Q: What surface of the target does this binder cover?

A: The target is the gas vesicle protein GvpL/GvpF from Thermomonosporaceae. The binder, a nanobody, lies across a strand, neighbouring helices and a loop near the C-terminus, where hydrophobic and acidic residues mix. All structures and outcomes here are computed predictions about the interface, not measurements.

Q: The target sequence is: MTASANGARPAGEGPPVEETACYVFGIVPAGTRLPDDLLGLDGEPVRLVERGGVAAIVGGIAPRGPLGARDELLAHEDVVAAAAEAEVILPFRFGAVVTADDAVAQELLAPHHAWFADVLSDLRGRREFVVTGDYREEAVLREIMTERPEVADLRAEIGDLPVEASYGERIQLGEAVVRALDDKRAVDTDTLLAALEPHTVAAALRDPSGEAAAANVAFLVADDDRPSFEDAVDALGERWADRVSLRLLGPLAPYDFVPILEEV

The starting nanobody is: EVQLVESGGGLVQPGRSLTLSCAASGFKVKYQQVGWYRQAPGKQRELVAAITPLKSRYADSVKGRFTISRDNAKNSIYLQMNSLRPEDTALYYCARDDRSSWYDYDVWGQGTQVTVSS

This is the structural model for those sequences.
Amino acid sequence: MTASANGARPAGEGPPVEETACYVFGIVPAGTRLPDDLLGLDGEPVRLVERGGVAAIVGGIAPRGPLGARDELLAHEDVVAAAAEAEVILPFRFGAVVTADDAVAQELLAPHHAWFADVLSDLRGRREFVVTGDYREEAVLREIMTERPEVADLRAEIGDLPVEASYGERIQLGEAVVRALDDKRAVDTDTLLAALEPHTVAAALRDPSGEAAAANVAFLVADDDRPSFEDAVDALGERWADRVSLRLLGPLAPYDFVPILEEV
Amino acid sequence: EVQLVESGGGLVQPGRSLTLSCAASGFKVKYQQVGWYRQAPGKQRELVAAITPLKSRYADSVKGRFTISRDNAKNSIYLQMNSLRPEDTALYYCARDDRSSWYDYDVWGQGTQVTVSS
């Protein structure tokens, strides 16, 4: 059973759970301590299944239809976040189900032990943050009009013409503006990377959240570098205040920095 | 448009080497998860190697013999395949992993054939 851990899933998209099984939240170092009041799916307590130096965070799950309800997604995220706060986690995508604890130990942990340990070591002391930016519509359109004479010319051709006399030009203008935004996003994202990436271990680009999104970038930041990273975000935010609204999200579980694990 | 184009496959003798290339367009390989996969006749497609902004991963069957790398200036990823064996014979694909999908893969190349035979 394969599942993605990125973003929310609509209810009913995953395969059904046909028998009582183990839901797997992610991989942590053996001996990781989690909050005593932490509950998984269905309010079931979480536990560790250990093998060697690593452990899986698991919880029981009863037979049911496909996973994907909002409360299930929130429970998954709560467990992953708590583990990330405690020490470090290699987070699994939502919906990883294994038949039993013995299968977790023998079929998930044992074959991948060296890989899990290596990834946890790389993630230790590092946190994911996401920086998003949204264009201020009036400012970015003004920039485009100034920078692109062809867009300015199309708008001038439309002027105050009736809609019926300018249908083609209005379509062309809309398409030209979308292309201009795409190009500007690429340039502005490069500027953001140049300003922030020196304060980070790694960066990963996320898909834009919409046509007006200026940037959507995940960063892996060492704990010691967090203050300089946050200062750089603030400085860029001040520099861009009249054109791009920046937000800093995190710390988050490091989904953007771990490869997809093949199914067990 | 997001595209991946593989090249470099061919017929080689056991023990020899090949380098596969994957040219990407529409996204930057530096900031994405990209991998090499292979499918031999009658078998399921399997991961060979993956590279993320943080680290590389290899299937056990190729560890020590294959190396994944990327060239950010050319926006390409490579698979250096050393000490090739007949069981490495397969159609090799480059893929970008879709982190927003249940099915893991949003963009695939056409594939390049590697045949290891004496």

Numbering runs sequentially along each chain, without an antibody scheme. The binder's Ser100, in CDR3, only grazes target Arg9. Is binding weaker or stronger with aspartate in place of Ser100?

A: Neither, by prediction. The binder shifts, the aspartate lies near the similarly charged target Asp207, and binder Trp102 leaves Arg9. The start remains the running best.

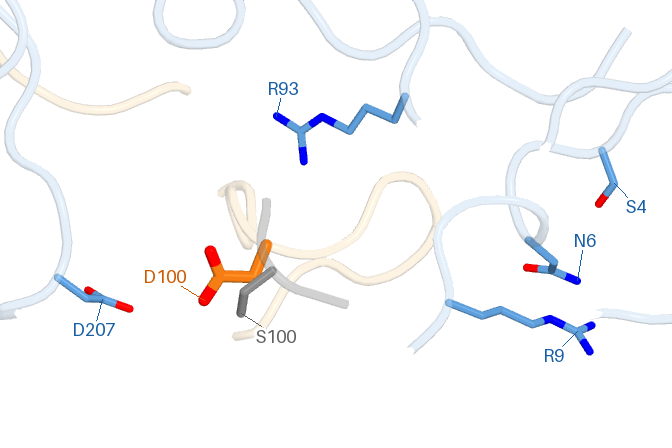
Aspartate (orange) in place of Ser100 (gray), with target residues including Arg9, Arg93 and Asp207 in blue. Dashes in these pictures mark polar contacts in a single prediction; the text counts only contacts that most of the models share.

Q: Pro53 in CDR2 rests against target Ala203, Ala204 and Phe257. Could histidine in place of Pro53 weaken the interaction?

A: Unlikely; it is predicted to stay similar. Histidine keeps Ala204 and Phe257 in a shifted pose. Binder Tyr31 loses a backbone hydrogen bond, perhaps offset by binder Trp102 reaching target Phe92 and Val258. The edit is not kept.

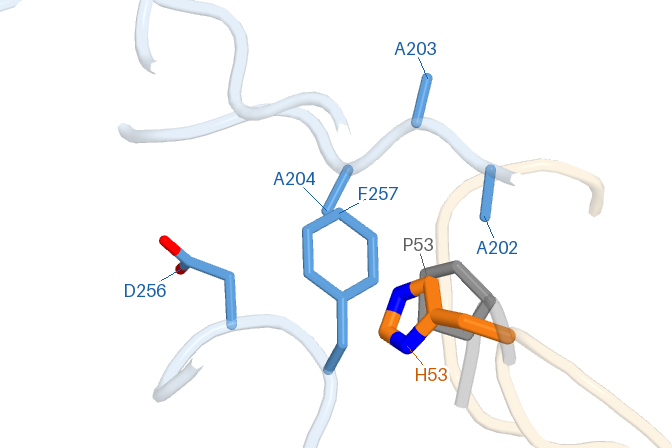
Histidine in place of Pro53, beside target Ala203, Ala204 and Phe257.

Q: Arg57 in CDR2 contacts target Trp115 and Pro259. Predict the consequence of methionine in place of Arg57, with tyrosine in place of Ser100.

A: Probably no change in computed engagement, so neither is retained. Methionine covers the same residues, suggesting that this contact needs no charge, and tyrosine only brushes target Ala8 and Arg93.

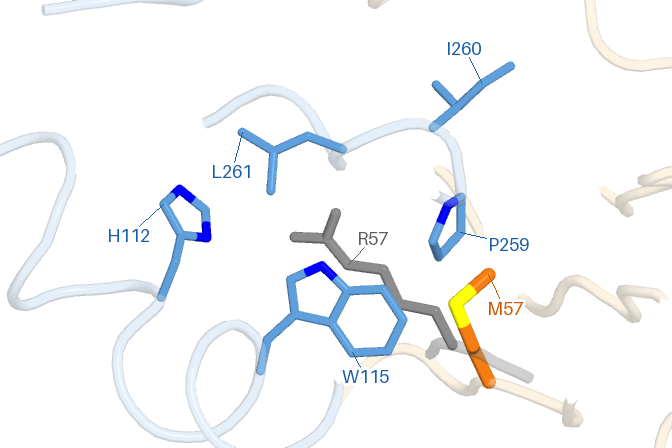
Methionine in place of Arg57, with target Trp115, Pro259 and Leu261.

Q: Tyr31 in CDR1 lies against target Leu193, Glu197 and Ala203 through Leu205, hydrogen bonding to Glu197 and, backbone to backbone, to Leu205. Binder Gln33 bonds to the backbone of target Val258. Weaker or stronger: isoleucine in place of Tyr31 and leucine in place of Gln33?

A: Far weaker in the prediction, with no reliable binding arrangement. Both edits remove hydrogen-bonding groups, but their effects cannot be separated here.

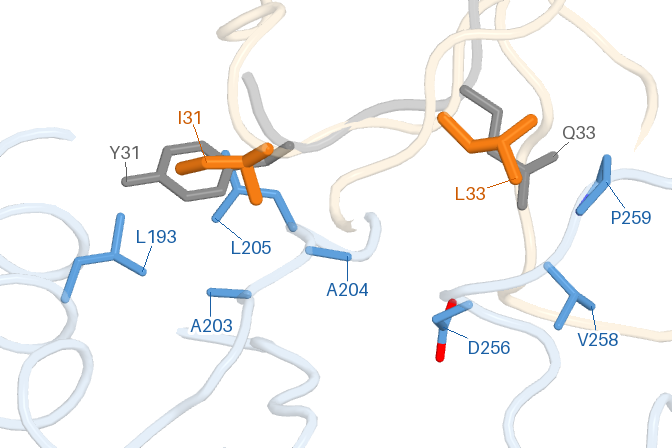
Isoleucine in place of Tyr31 and leucine in place of Gln33, with target Leu193, Leu205 and Val258.

Q: Could valine in place of Tyr31, alone, weaken the interaction?

A: Yes, modelled binding falls sharply, and the binder cannot be placed with confidence. Valine probably lacks the reach to span the target's helix and strand, and it has no hydroxyl for Glu197.

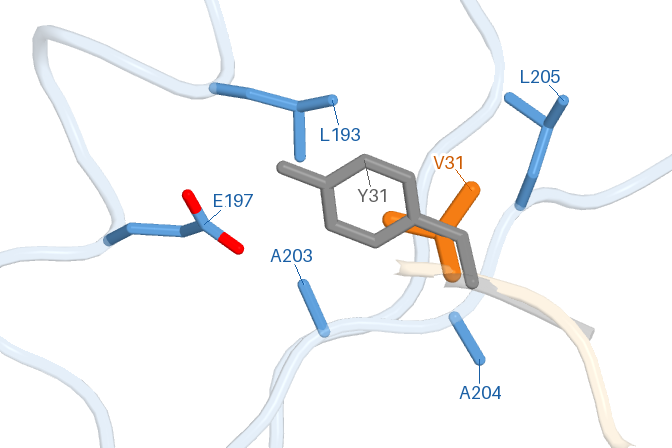
Valine in place of Tyr31, with target Leu193, Glu197 and Leu205.

Q: Arg99 in CDR3 forms a salt bridge with target Asp256 and bonds to the Leu205 backbone. What follows from threonine in place of Tyr31 and phenylalanine in place of Arg99?

A: Much weaker predicted engagement, again without a trustworthy pose. Losing the tyrosine could be enough to explain it, so phenylalanine's share is unknown.

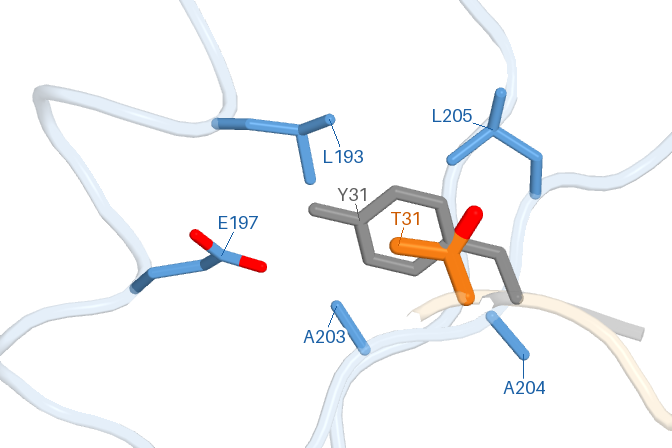
Threonine in place of Tyr31, with target Leu193, Glu197 and Ala203.

Q: Leu54 in CDR2 nestles against target Leu220 and Phe257. Weaker or stronger with arginine in place of Leu54?

A: Far weaker, as modelled, and no dependable pose emerges. That hydrophobic patch probably accommodates a long, charged side chain poorly.

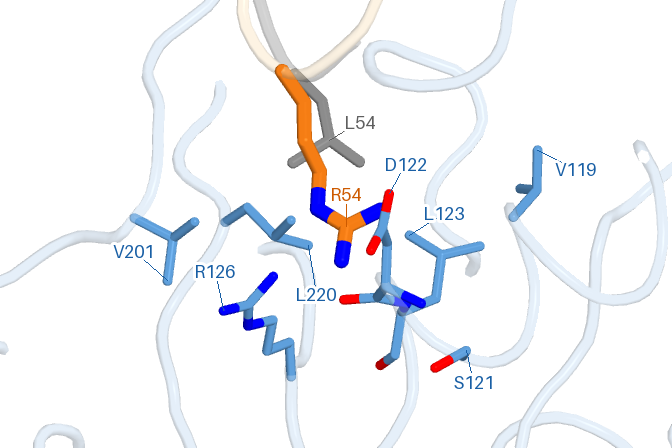
Arginine in place of Leu54, overlaid on the earlier pose near target Leu123, Arg126 and Leu220.

Q: Trp102 in CDR3 leans on target Arg9. Could tyrosine in place of Trp102, with asparagine in place of Arg99, weaken the interaction?

A: Unlikely; the prediction is about level. Asparagine keeps the bond to target Leu205 and contact with Asp256, so the salt bridge may be dispensable. Tyrosine meets target Leu73.

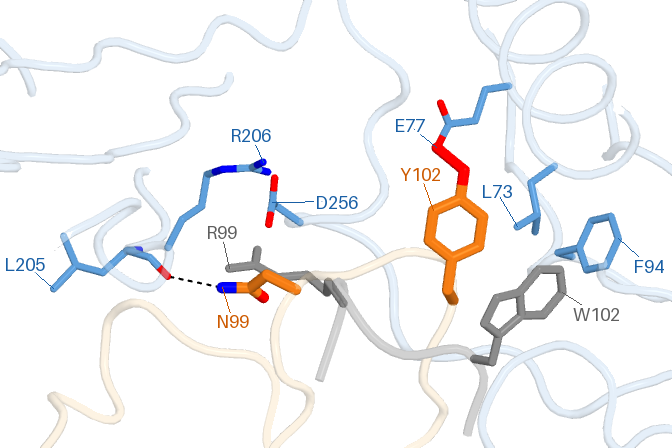
Tyrosine in place of Trp102 and asparagine in place of Arg99, near target Leu73, Leu205 and Asp256, with the old binder overlaid on the new pose.

Q: Back at the contact with target Trp115 and Pro259, predict the consequence of tyrosine in place of Arg57.

A: Engagement is expected to stay similar. The ring adds target Val119, while in the shifted pose binder Arg99 trades its salt bridge for bonds to the target backbone. Gains and losses may cancel, and the start is still the running best.

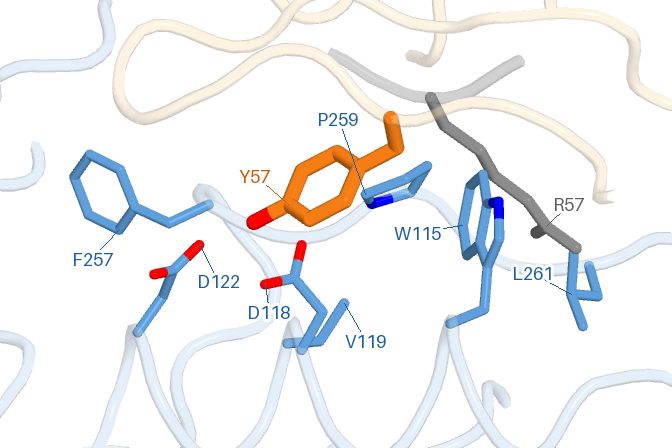
Tyrosine in place of Arg57, with target Trp115, Val119 and Pro259.

Q: Asp97 in CDR3 touches target Ile260, and Trp102 still meets Arg9. Weaker or stronger: glycine in place of Asp97 and arginine in place of Trp102?

A: Stronger, by prediction, and this variant becomes the running best. The pose moves, setting Arg102 against target Tyr255, while glycine hardly reaches Ile260. Binder Arg99 switches its salt bridge from Asp256 to Asp207, and binder Tyr103 meets target Arg93. A more positive CDR3 may suit this acidic stretch, though neither edit is isolated.

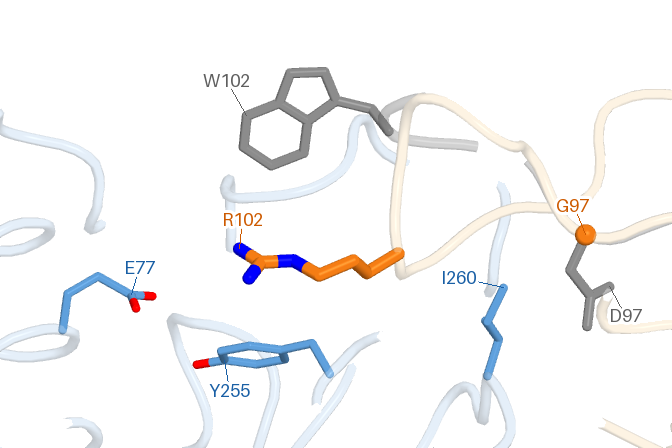
Arginine in place of Trp102 and glycine in place of Asp97, near target Glu77, Tyr255 and Ile260, with the old binder overlaid on the new pose.

Q: Tyr31 still bonds to target Glu197 and Leu205. Could tryptophan in place of Tyr31, with phenylalanine in place of the new Arg102, weaken the interaction?

A: Yes, the predicted loss is large. Tryptophan covers the same patch but makes neither hydrogen bond. Phenylalanine finds target Phe92 and Val258, and the pose shifts, taking binder Thr52 off Phe257 and Pro259. The lost bonds may matter, but either edit could contribute.

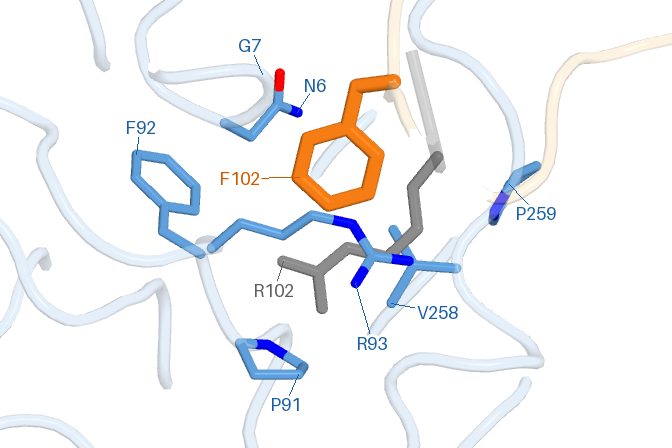
Phenylalanine in place of Arg102, near target Phe92 and Val258, with the old binder overlaid on the new pose.

Q: What is expected from arginine in place of Tyr31, by itself?

A: Weaker computed engagement. Arginine keeps the backbone bond and much of the packing, and pairs with target Glu197. However, binder Lys28 and Lys30 lose their salt bridges to Asp190 and Glu197, so the new charge may simply compete with existing ones.

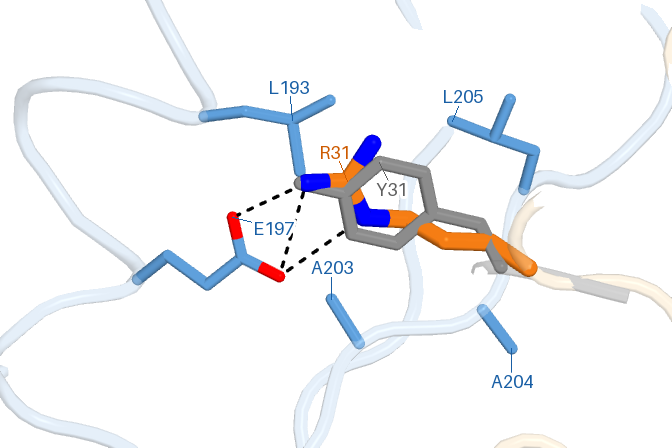
Arginine in place of Tyr31, with target Leu193, Glu197 and Leu205.

Q: Binder Arg57 now touches target Trp115, Pro259 and Leu261, and Tyr103 in CDR3 touches Arg93. Weaker or stronger: tyrosine in place of Arg57 and phenylalanine in place of Tyr103?

A: Stronger, as modelled, and both join the running best. Tyr57 contacts target Trp115, Val119 and Pro259 and hydrogen bonds to Asp122. Phe103 sits among target Phe92, Arg93 and Tyr255, its backbone bonding to Arg93. Tyr57 alone made little difference earlier, which hints at Phe103, but the surrounding design has changed too.

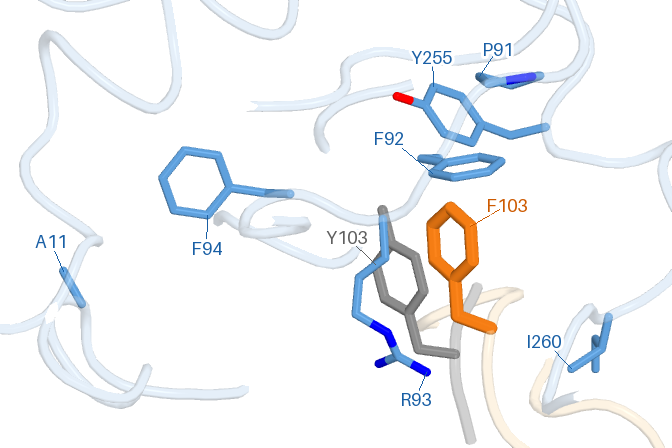
Phenylalanine in place of Tyr103, with target Phe92, Arg93 and Tyr255.

Q: Lys30 in CDR1 pairs with target Glu197, and Asp104 in CDR3 with target Arg93. Could tyrosine in place of Lys30 and leucine in place of Asp104 weaken the interaction?

A: Yes, it is predicted to weaken. Both new side chains make only glancing contact, and binder Phe103 loses its backbone bond. The salt bridges seem to be given up for little in return.

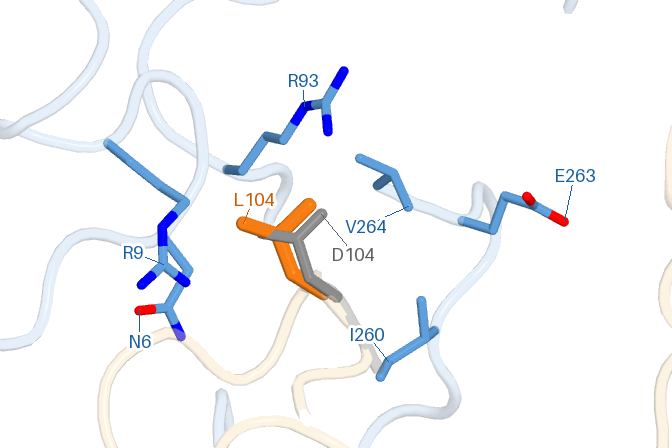
Leucine in place of Asp104, with target Asn6, Arg93 and Ile260.

Q: Binder Arg99 pairs with target Asp207, while Arg102 pairs with Asp256 and touches Tyr255. Predict the consequence of leucine in place of Arg99 and asparagine in place of Arg102.

A: Weaker modelled engagement. The binder shifts and both residues hydrogen bond with target Arg93, which apparently does not repay the lost charge pairing. The arginines stay.

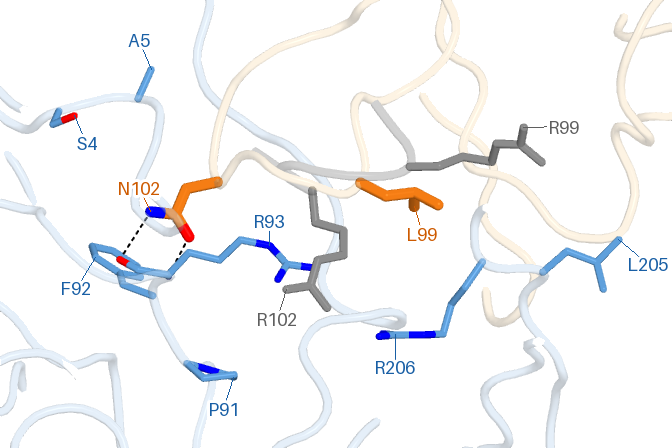
Leucine in place of Arg99 and asparagine in place of Arg102, near target Phe92 and Arg93, with the old binder overlaid on the new pose.

Q: Lys55 in CDR2 forms salt bridges with target Asp118 and Asp122. Weaker or stronger with isoleucine in place of Lys55?

A: Stronger, by prediction, and the edit is kept. Isoleucine fits against target Val119, Asp122, Val258 and Pro259, and binder Thr52 gains contact with Phe257 and Val258. Hydrophobic packing between helix and loop seems to outweigh losing the salt bridges and Tyr57's bond to Asp122.

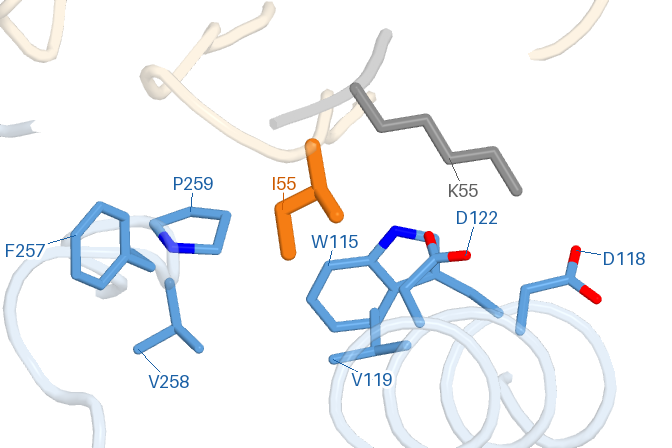
Isoleucine in place of Lys55, with target Val119, Asp122, Val258 and Pro259.

Q: Which design is best overall?

A: That variant, carrying Ile55, Tyr57, Gly97, Arg102 and Phe103. It is predicted to bind far better than the start, with a confidently modelled interface.

Its sequence is: EVQLVESGGGLVQPGRSLTLSCAASGFKVKYQQVGWYRQAPGKQRELVAAITPLISYYADSVKGRFTISRDNAKNSIYLQMNSLRPEDTALYYCARGDRSSRFDYDVWGQGTQVTVSS

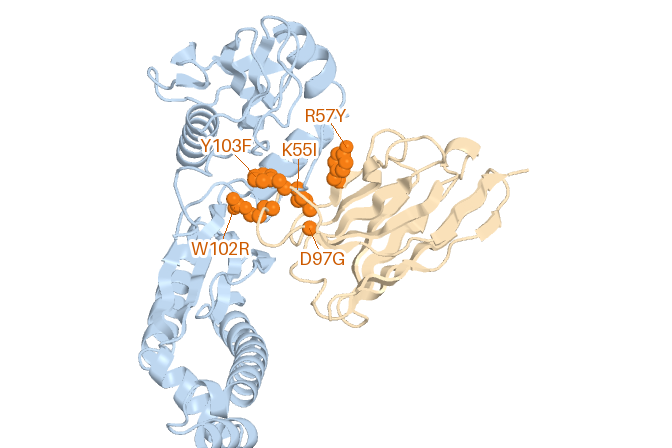
The final complex, target pale blue and binder pale orange, with side chains that differ from the start as orange spheres.

Q: What does this target want from a binder?

A: The predictions favor tyrosine at binder position 31, spanning target Leu193 and Leu205 and bonding to Glu197. In CDR2 they favor hydrophobic side chains at 54 and 55, facing target Leu220, Phe257 and Val119, while 57 accepts arginine, methionine or tyrosine against Trp115 and Pro259. On evidence from paired edits, they also favor glycine at 97, arginines at 99 and 102 near target Asp207 and Asp256, and phenylalanine at 103 beside Arg93 and Tyr255.

They disfavor every tested replacement of Tyr31, arginine at 54, and removing the charges at 30 and 104 together or at 99 and 102 together. Salt bridges need judging site by site, since at 55 a hydrophobic contact is predicted to serve better.